User: The target is an acyl-CoA hydrolase from Cellvibrio: MPAHTESPTGTLTLQTISMPADTNPFGDIFGGWVMAQMDIAGAIHANEVAKGRVTTVAVGSMSFIRPVPVGAIISCYTSTRRIGNTSIRVWVEVWIKDFLTQKISLVTEGEYIYVALDEQGHKRPVRLGNG

The starting minibinder is: DAWMIVFAILDSFLPFGGAEVSIIQDEEDGLPKFTVDIKDKDTGEEYRLIIFINSDGTYRVEVEERES

How do they meet?

Reply: All structures and binding outcomes here are computed predictions, not measurements. The binder's first helix lies against the target's helix from Gly31 to Asp39, with binder Trp3 reaching across target residues 56 to 59. Binder Ala19, Val21, Ile23 and Gln25 form a strand whose backbone hydrogen-bonds to target Phe64, Met62, Val59 and Val57, respectively.

User: Binder Phe16 rests against target Asn24, and Gly18 grazes target Phe64. What's the verdict on histidine in place of Phe16 and arginine in place of Gly18?

Reply: Favourable: predicted binding improves greatly, and this mutant becomes the working design. His16 brushes target Phe26, Arg18 brushes target Phe64 and Ile65, and binder Ala19 settles against that Phe64. Replacing flexible glycine may steady the loop, though either change could be responsible.

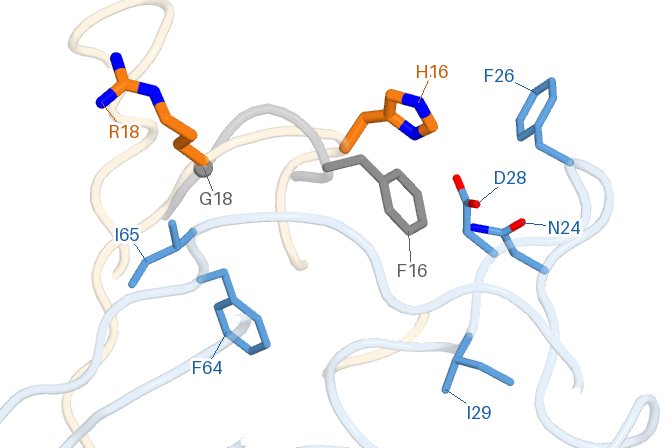
Histidine and arginine in place of Phe16 and Gly18 near target Asn24, Phe26 and Phe64, with old side chains gray, new ones orange and target residues blue. These views use one predicted model apiece and draw its polar contacts as dashes; the text follows the consensus of the predictions, so the two can differ.

User: Binder Asp11 touches target Phe30 and hydrogen-bonds to the backbone of target Gly32 and Trp33, while Gln25 pairs with target Val57. Is leucine in place of Asp11, with tyrosine in place of Gln25, an improvement or a regression?

Reply: A large predicted regression, with no reliable placement of the binder. Leucine's side chain cannot hydrogen-bond, a plausible cause, though tyrosine may contribute.

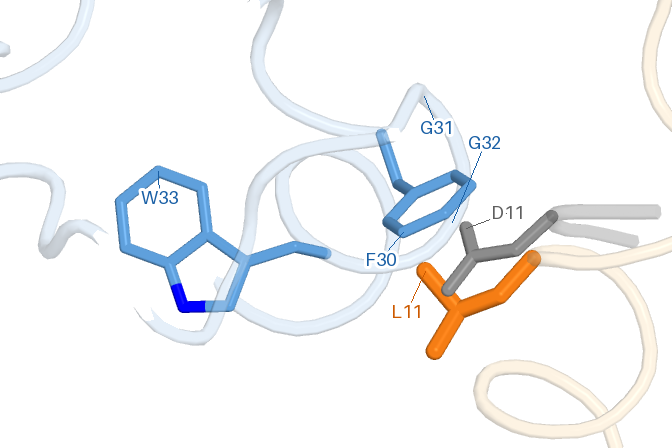
Leucine in place of Asp11, beside target Phe30, Gly32 and Trp33.

User: How does binding shift with glycine in place of that same Asp11 and valine in place of Ala19, which sits against target Phe64?

Reply: It shifts far downward in the prediction. Val19 keeps alanine's contacts, but Gly11 only grazes target Gly32, and binder Leu14 and Val21 lose contact with target Gly31 and Met35, respectively. The missing hydrogen bonds and glycine's flexibility may loosen the helix.

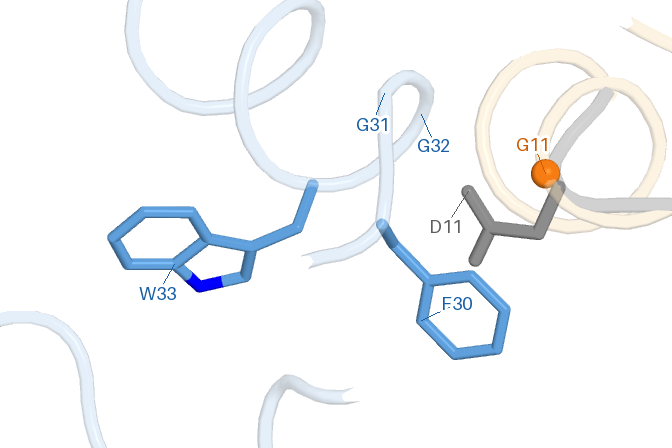
Glycine in place of Asp11, beside target Gly32 and Trp33.

User: Binder Leu14 contacts target Gly31 and Phe64, Arg18 skims target Phe64 and Ile65, and Ile23 lies against target Val59. What's the verdict on glutamate, valine and asparagine in their respective places?

Reply: Unfavourable, with much weaker predicted binding and no dependable complex. Polar side chains at 14 and 23 probably suit those greasy contacts poorly.

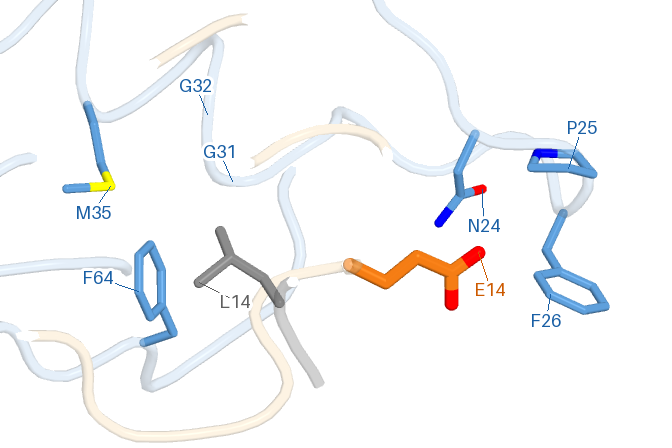
Glutamate in place of Leu14, near target Gly31, Met35 and Phe64.

User: Binder Glu20 lightly touches target Met62 and Ser63. Is lysine in its place, with asparagine in place of the hydrogen-bonding Asp11, an improvement or a regression?

Reply: Neither; it is predicted to perform on par, so the working design stands. Asn11 preserves aspartate's contacts, suggesting that those bonds need no charge. Lys20 hydrogen-bonds to target Ser61 and binder Met4 reaches target Asp39, without net benefit.

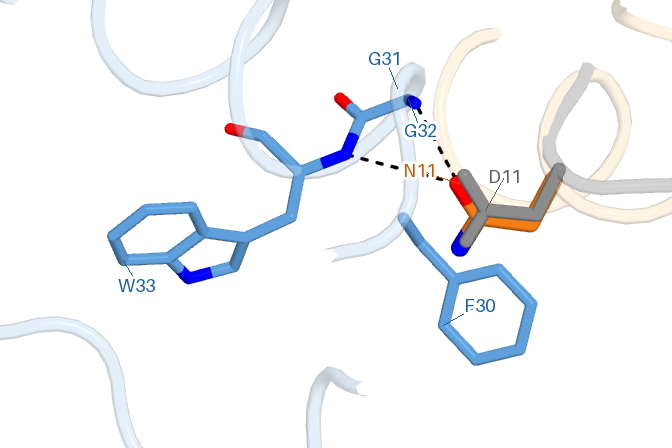
Asparagine in place of Asp11, beside target Phe30, Gly32 and Trp33.

User: Binder Arg18 and Ala19 both touch target Phe64. How does binding shift with glutamine in place of Arg18 and valine in place of Ala19?

Reply: Modelled binding shifts sharply downward. The contacts stay the same and don't explain it, although both mutants carrying Val19 fare badly.

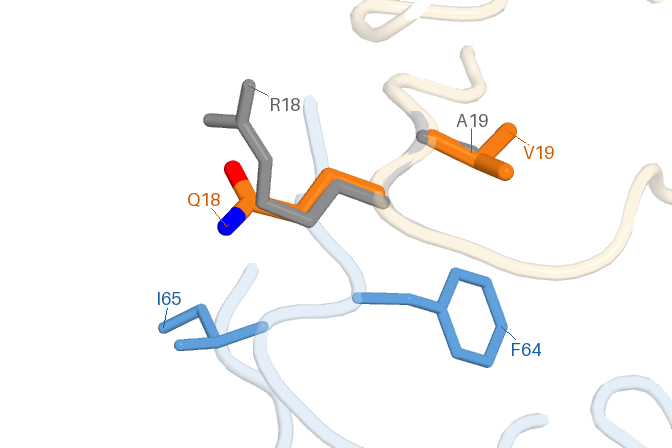
Glutamine and valine in place of Arg18 and Ala19, by target Phe64 and Ile65.

User: What's the verdict on leucine in place of that Ala19, plus tyrosine in place of Met4, which leans on target Ala36?

Reply: Unfavourable, with far weaker binding expected. Tyr4 makes no lasting contact, Leu19 still meets target Phe64, and target Met35 touches binder Ile23 instead of Val21. Bulk at 19 may displace the strand, but losing Met4 could also matter.

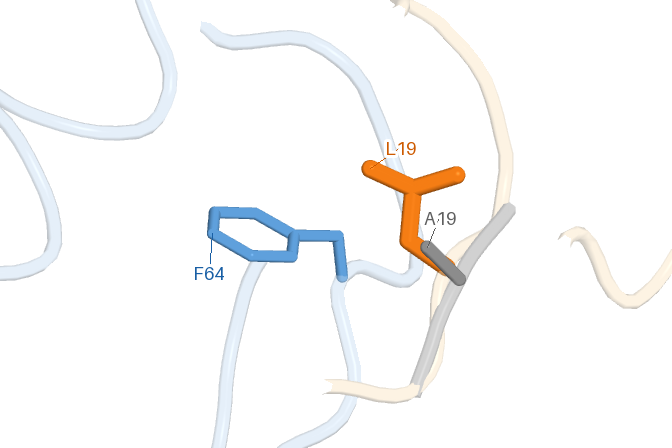
Leucine in place of Ala19, beside target Phe64.

User: Binder Phe7 nestles against target Gly32, Met35, Ala36 and Asp39, while Phe13 has no stable target contact. Is tyrosine in place of each, with asparagine again in place of Asp11, an improvement or a regression?

Reply: A predicted improvement, and all three changes join the working design. Tyr7 keeps the ring's contacts and adds a hydrogen bond to target Asp39, which binder Met4 now touches too. Asn11 retains its bonds to the target backbone, and Tyr13 stays off the interface. Pairing Tyr7's hydroxyl with a carboxylate is the likeliest gain, though it isn't tested alone.

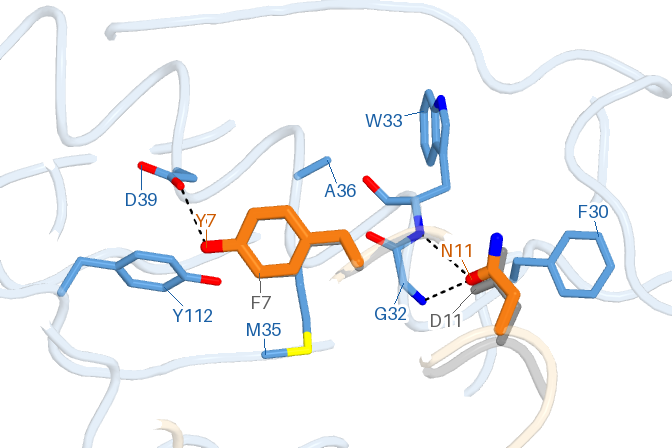
Tyrosine and asparagine in place of Phe7 and Asp11, near target Gly32, Trp33 and Asp39.

User: How does binding shift with aspartate in place of Ser12, which lacks a target partner, and lysine in place of Glu20, beside target Met62 and Ser63?

Reply: It shifts upward in the prediction, and both changes are kept. Asp12 has no partner either, and Lys20 only skims target Ser61, Met62 and Ser63, so contacts offer little explanation. Lys20 also appears in the earlier neutral mutant, hinting that Asp12 or the combination matters.

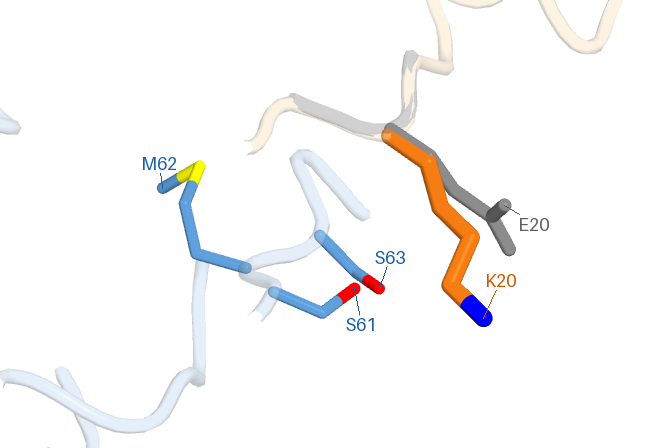
Lysine in place of Glu20, alongside target Ser61, Met62 and Ser63.

User: Binder Thr58, Glu65 and Arg66 lie off the interface. What's the verdict on serine, aspartate and leucine in their respective places?

Reply: Neutral. Predicted binding is unchanged, probably because the replacements don't engage the target either. They aren't kept.

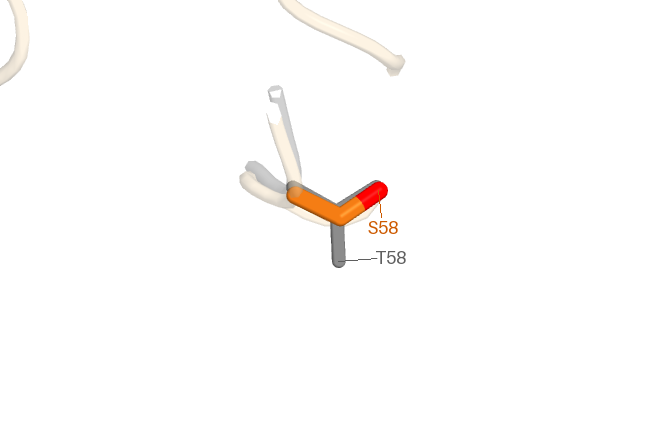
Serine in place of Thr58, with no target residue nearby.

User: Binder His16 now rests on target Phe26, while Pro32 has no regular target contact. Is proline in place of His16, with leucine in place of Pro32, an improvement or a regression?

Reply: A predicted regression. Pro16 loses the contact, although binder Lys41 gains a hydrogen bond to target Phe64's backbone. Losing histidine's ring may be the cost, or either change may distort the binder.

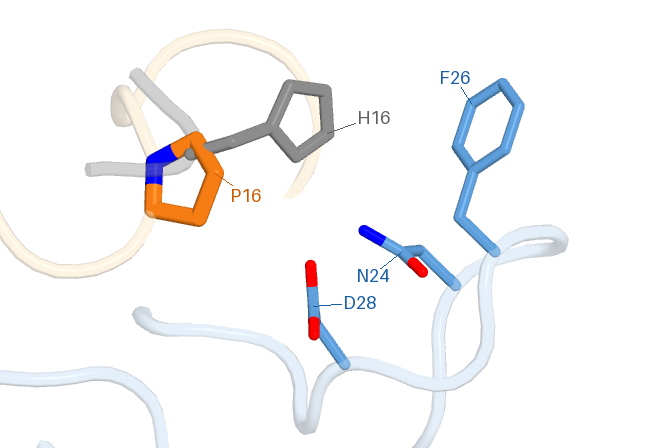
Proline in place of His16, near target Asn24, Phe26 and Asp28.

User: Binder Lys39, Lys41 and Tyr47 make no consistent target contact. How does binding shift with leucine in place of both lysines and isoleucine in place of Tyr47?

Reply: Computed binding doesn't shift appreciably, and the working design stays. The new hydrophobic side chains find no target partner, which likely explains it.

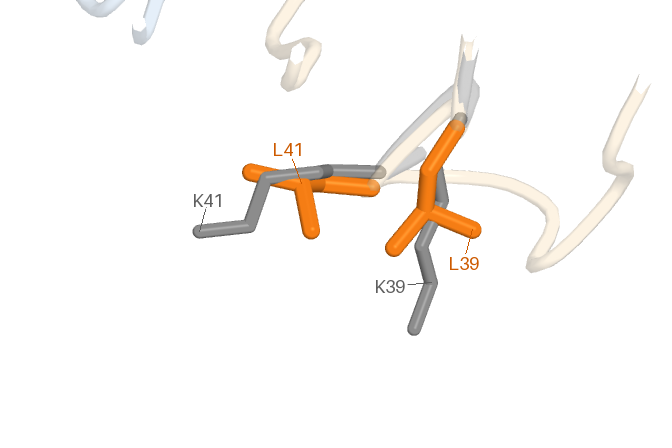
Leucines in place of Lys39 and Lys41, with no target residue nearby.

User: Binder Val21 fits against target Met35, Met62 and Phe64, and Ile23 against target Val59. What's the verdict on tyrosine in place of Val21 and phenylalanine in place of Ile23, plus isoleucine in place of His16, target Phe26's neighbour?

Reply: Unfavourable: predicted binding is far weaker, and no convincing arrangement emerges. Two aromatic rings may be too bulky to let the strands pair, and losing His16 may add to that.

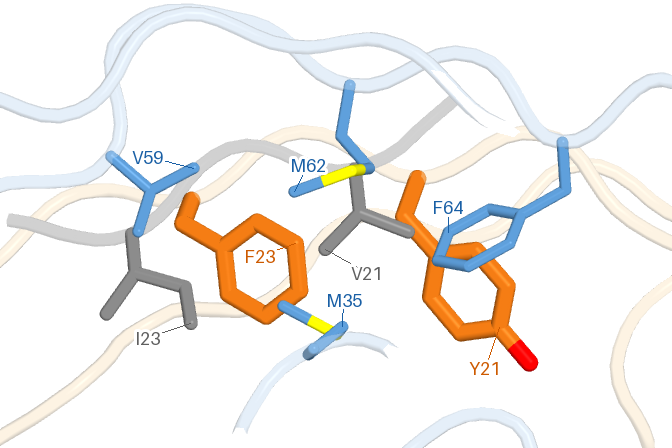
Tyrosine and phenylalanine in place of Val21 and Ile23, near target Met35, Val59, Met62 and Phe64.

User: Binder Tyr7 bonds to target Asp39, Leu10 touches target Met35, and Leu14 meets target Gly31 and Phe64. Are threonine, arginine and methionine in their respective places an improvement or a regression?

Reply: A large predicted regression, leaving the binder's position uncertain. Removing the ring and putting a charge beside target Met35 probably disrupts the hydrophobic centre of the interface.

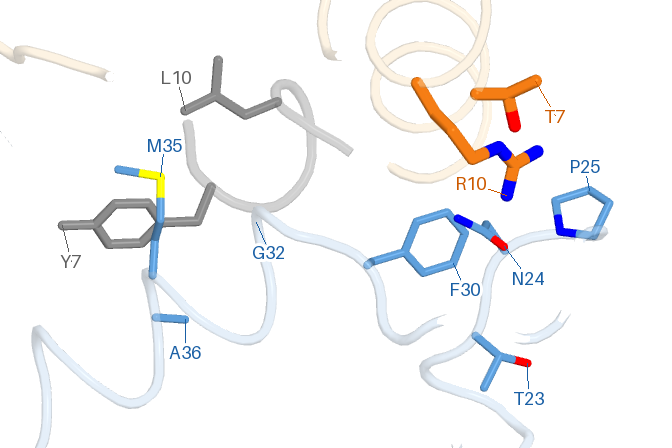
Threonine and arginine in place of Tyr7 and Leu10, overlaid on the working design's pose near target Gly32, Met35 and Ala36.

User: How does binding shift with alanine in place of binder Ser55 and aspartate in place of Glu65, both outside the interface?

Reply: It doesn't shift noticeably in the prediction, presumably because both remain outside. Neither is adopted.

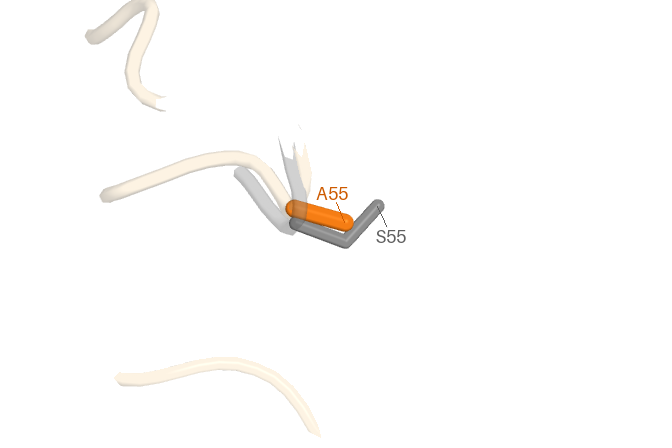
Alanine in place of Ser55, with no target residue nearby.

User: What's the verdict on serine in place of binder Thr58 and asparagine in place of Ser68, neither of which engages the target?

Reply: Neutral, with about the same binding expected. These mild polar swaps add no contacts and aren't kept.

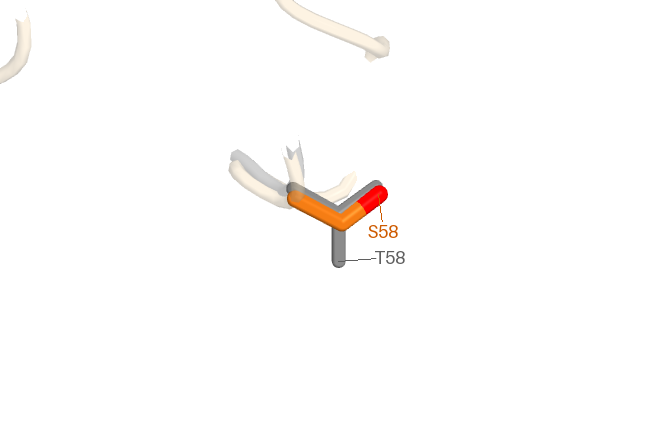
Serine in place of Thr58, with no target residue in view.

User: Is tyrosine in place of binder Phe52, with aspartate in place of Glu65, an improvement or a regression? Neither original holds the target.

Reply: Predicted binding is on par, so the working design stands. Unlike Tyr7, this tyrosine finds no target partner for its hydroxyl.

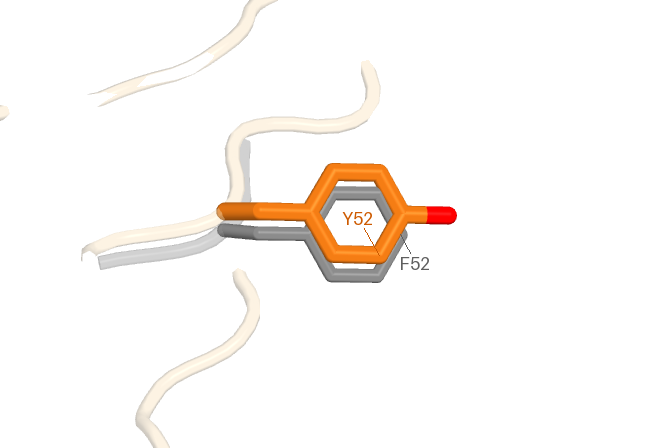
Tyrosine in place of Phe52, with no target residue nearby.

User: Binder Trp3 spans target Thr56 to Val59 and hydrogen-bonds to that threonine's backbone, while Arg18 brushes target Phe64 and Ile65. How does binding shift with histidine in place of Trp3 and aspartate in place of Arg18?

Reply: Predicted binding shifts steeply downward. His3 reaches only target Thr56 and Val57 and lacks the hydrogen bond, while Asp18 keeps arginine's light contacts. The smaller ring is a likely cause, but the charge reversal may matter too.

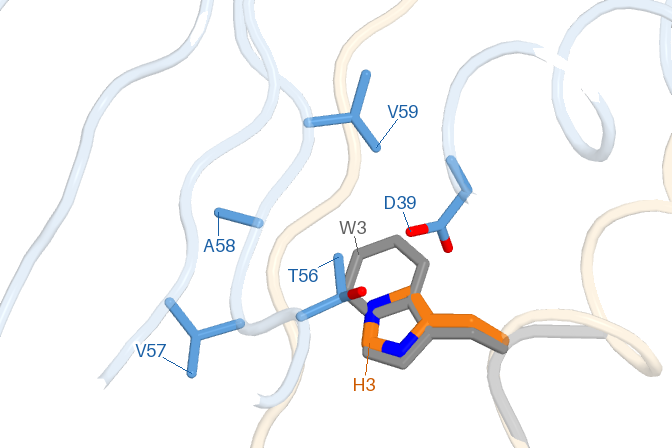
Histidine in place of Trp3, beside target Thr56 to Val59.

User: Which design comes out best overall?

Reply: The one carrying Tyr7, Asn11, Asp12, Tyr13, His16, Arg18 and Lys20. It has a confidently modelled interface and far better predicted binding than the start: DAWMIVYAILNDYLPHGRAKVSIIQDEEDGLPKFTVDIKDKDTGEEYRLIIFINSDGTYRVEVEERES

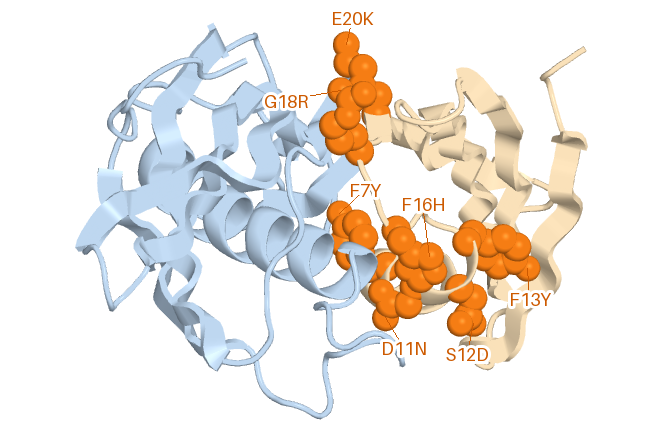
The final complex, with the target pale blue, the binder pale orange and side chains that differ from the start as orange spheres.

User: What does this target want from a binder?

Reply: The predictions favour a helix and a strand sharing a hydrophobic patch around target Met35. On the helix side, they favour tryptophan at binder position 3, methionine at 4, leucines at 10 and 14, and tyrosine at 7 to reach target Asp39. Position 11 suits asparagine or aspartate, which can accept hydrogen bonds from the target backbone.

In the loop, histidine at 16 with arginine at 18 is preferred. The strand pairs with the target through binder positions 19, 21, 23 and 25, and does best with small alanine at 19 and branched aliphatic residues at 21 and 23.

The predictions argue against enlarging those three residues, putting charges into the hydrophobic patch, shrinking the rings at 3 and 7, or removing the hydrogen bonds at 11. Changes to the binder's later strands mostly make little difference. Because every mutant combines changes, each single-position preference remains an inference.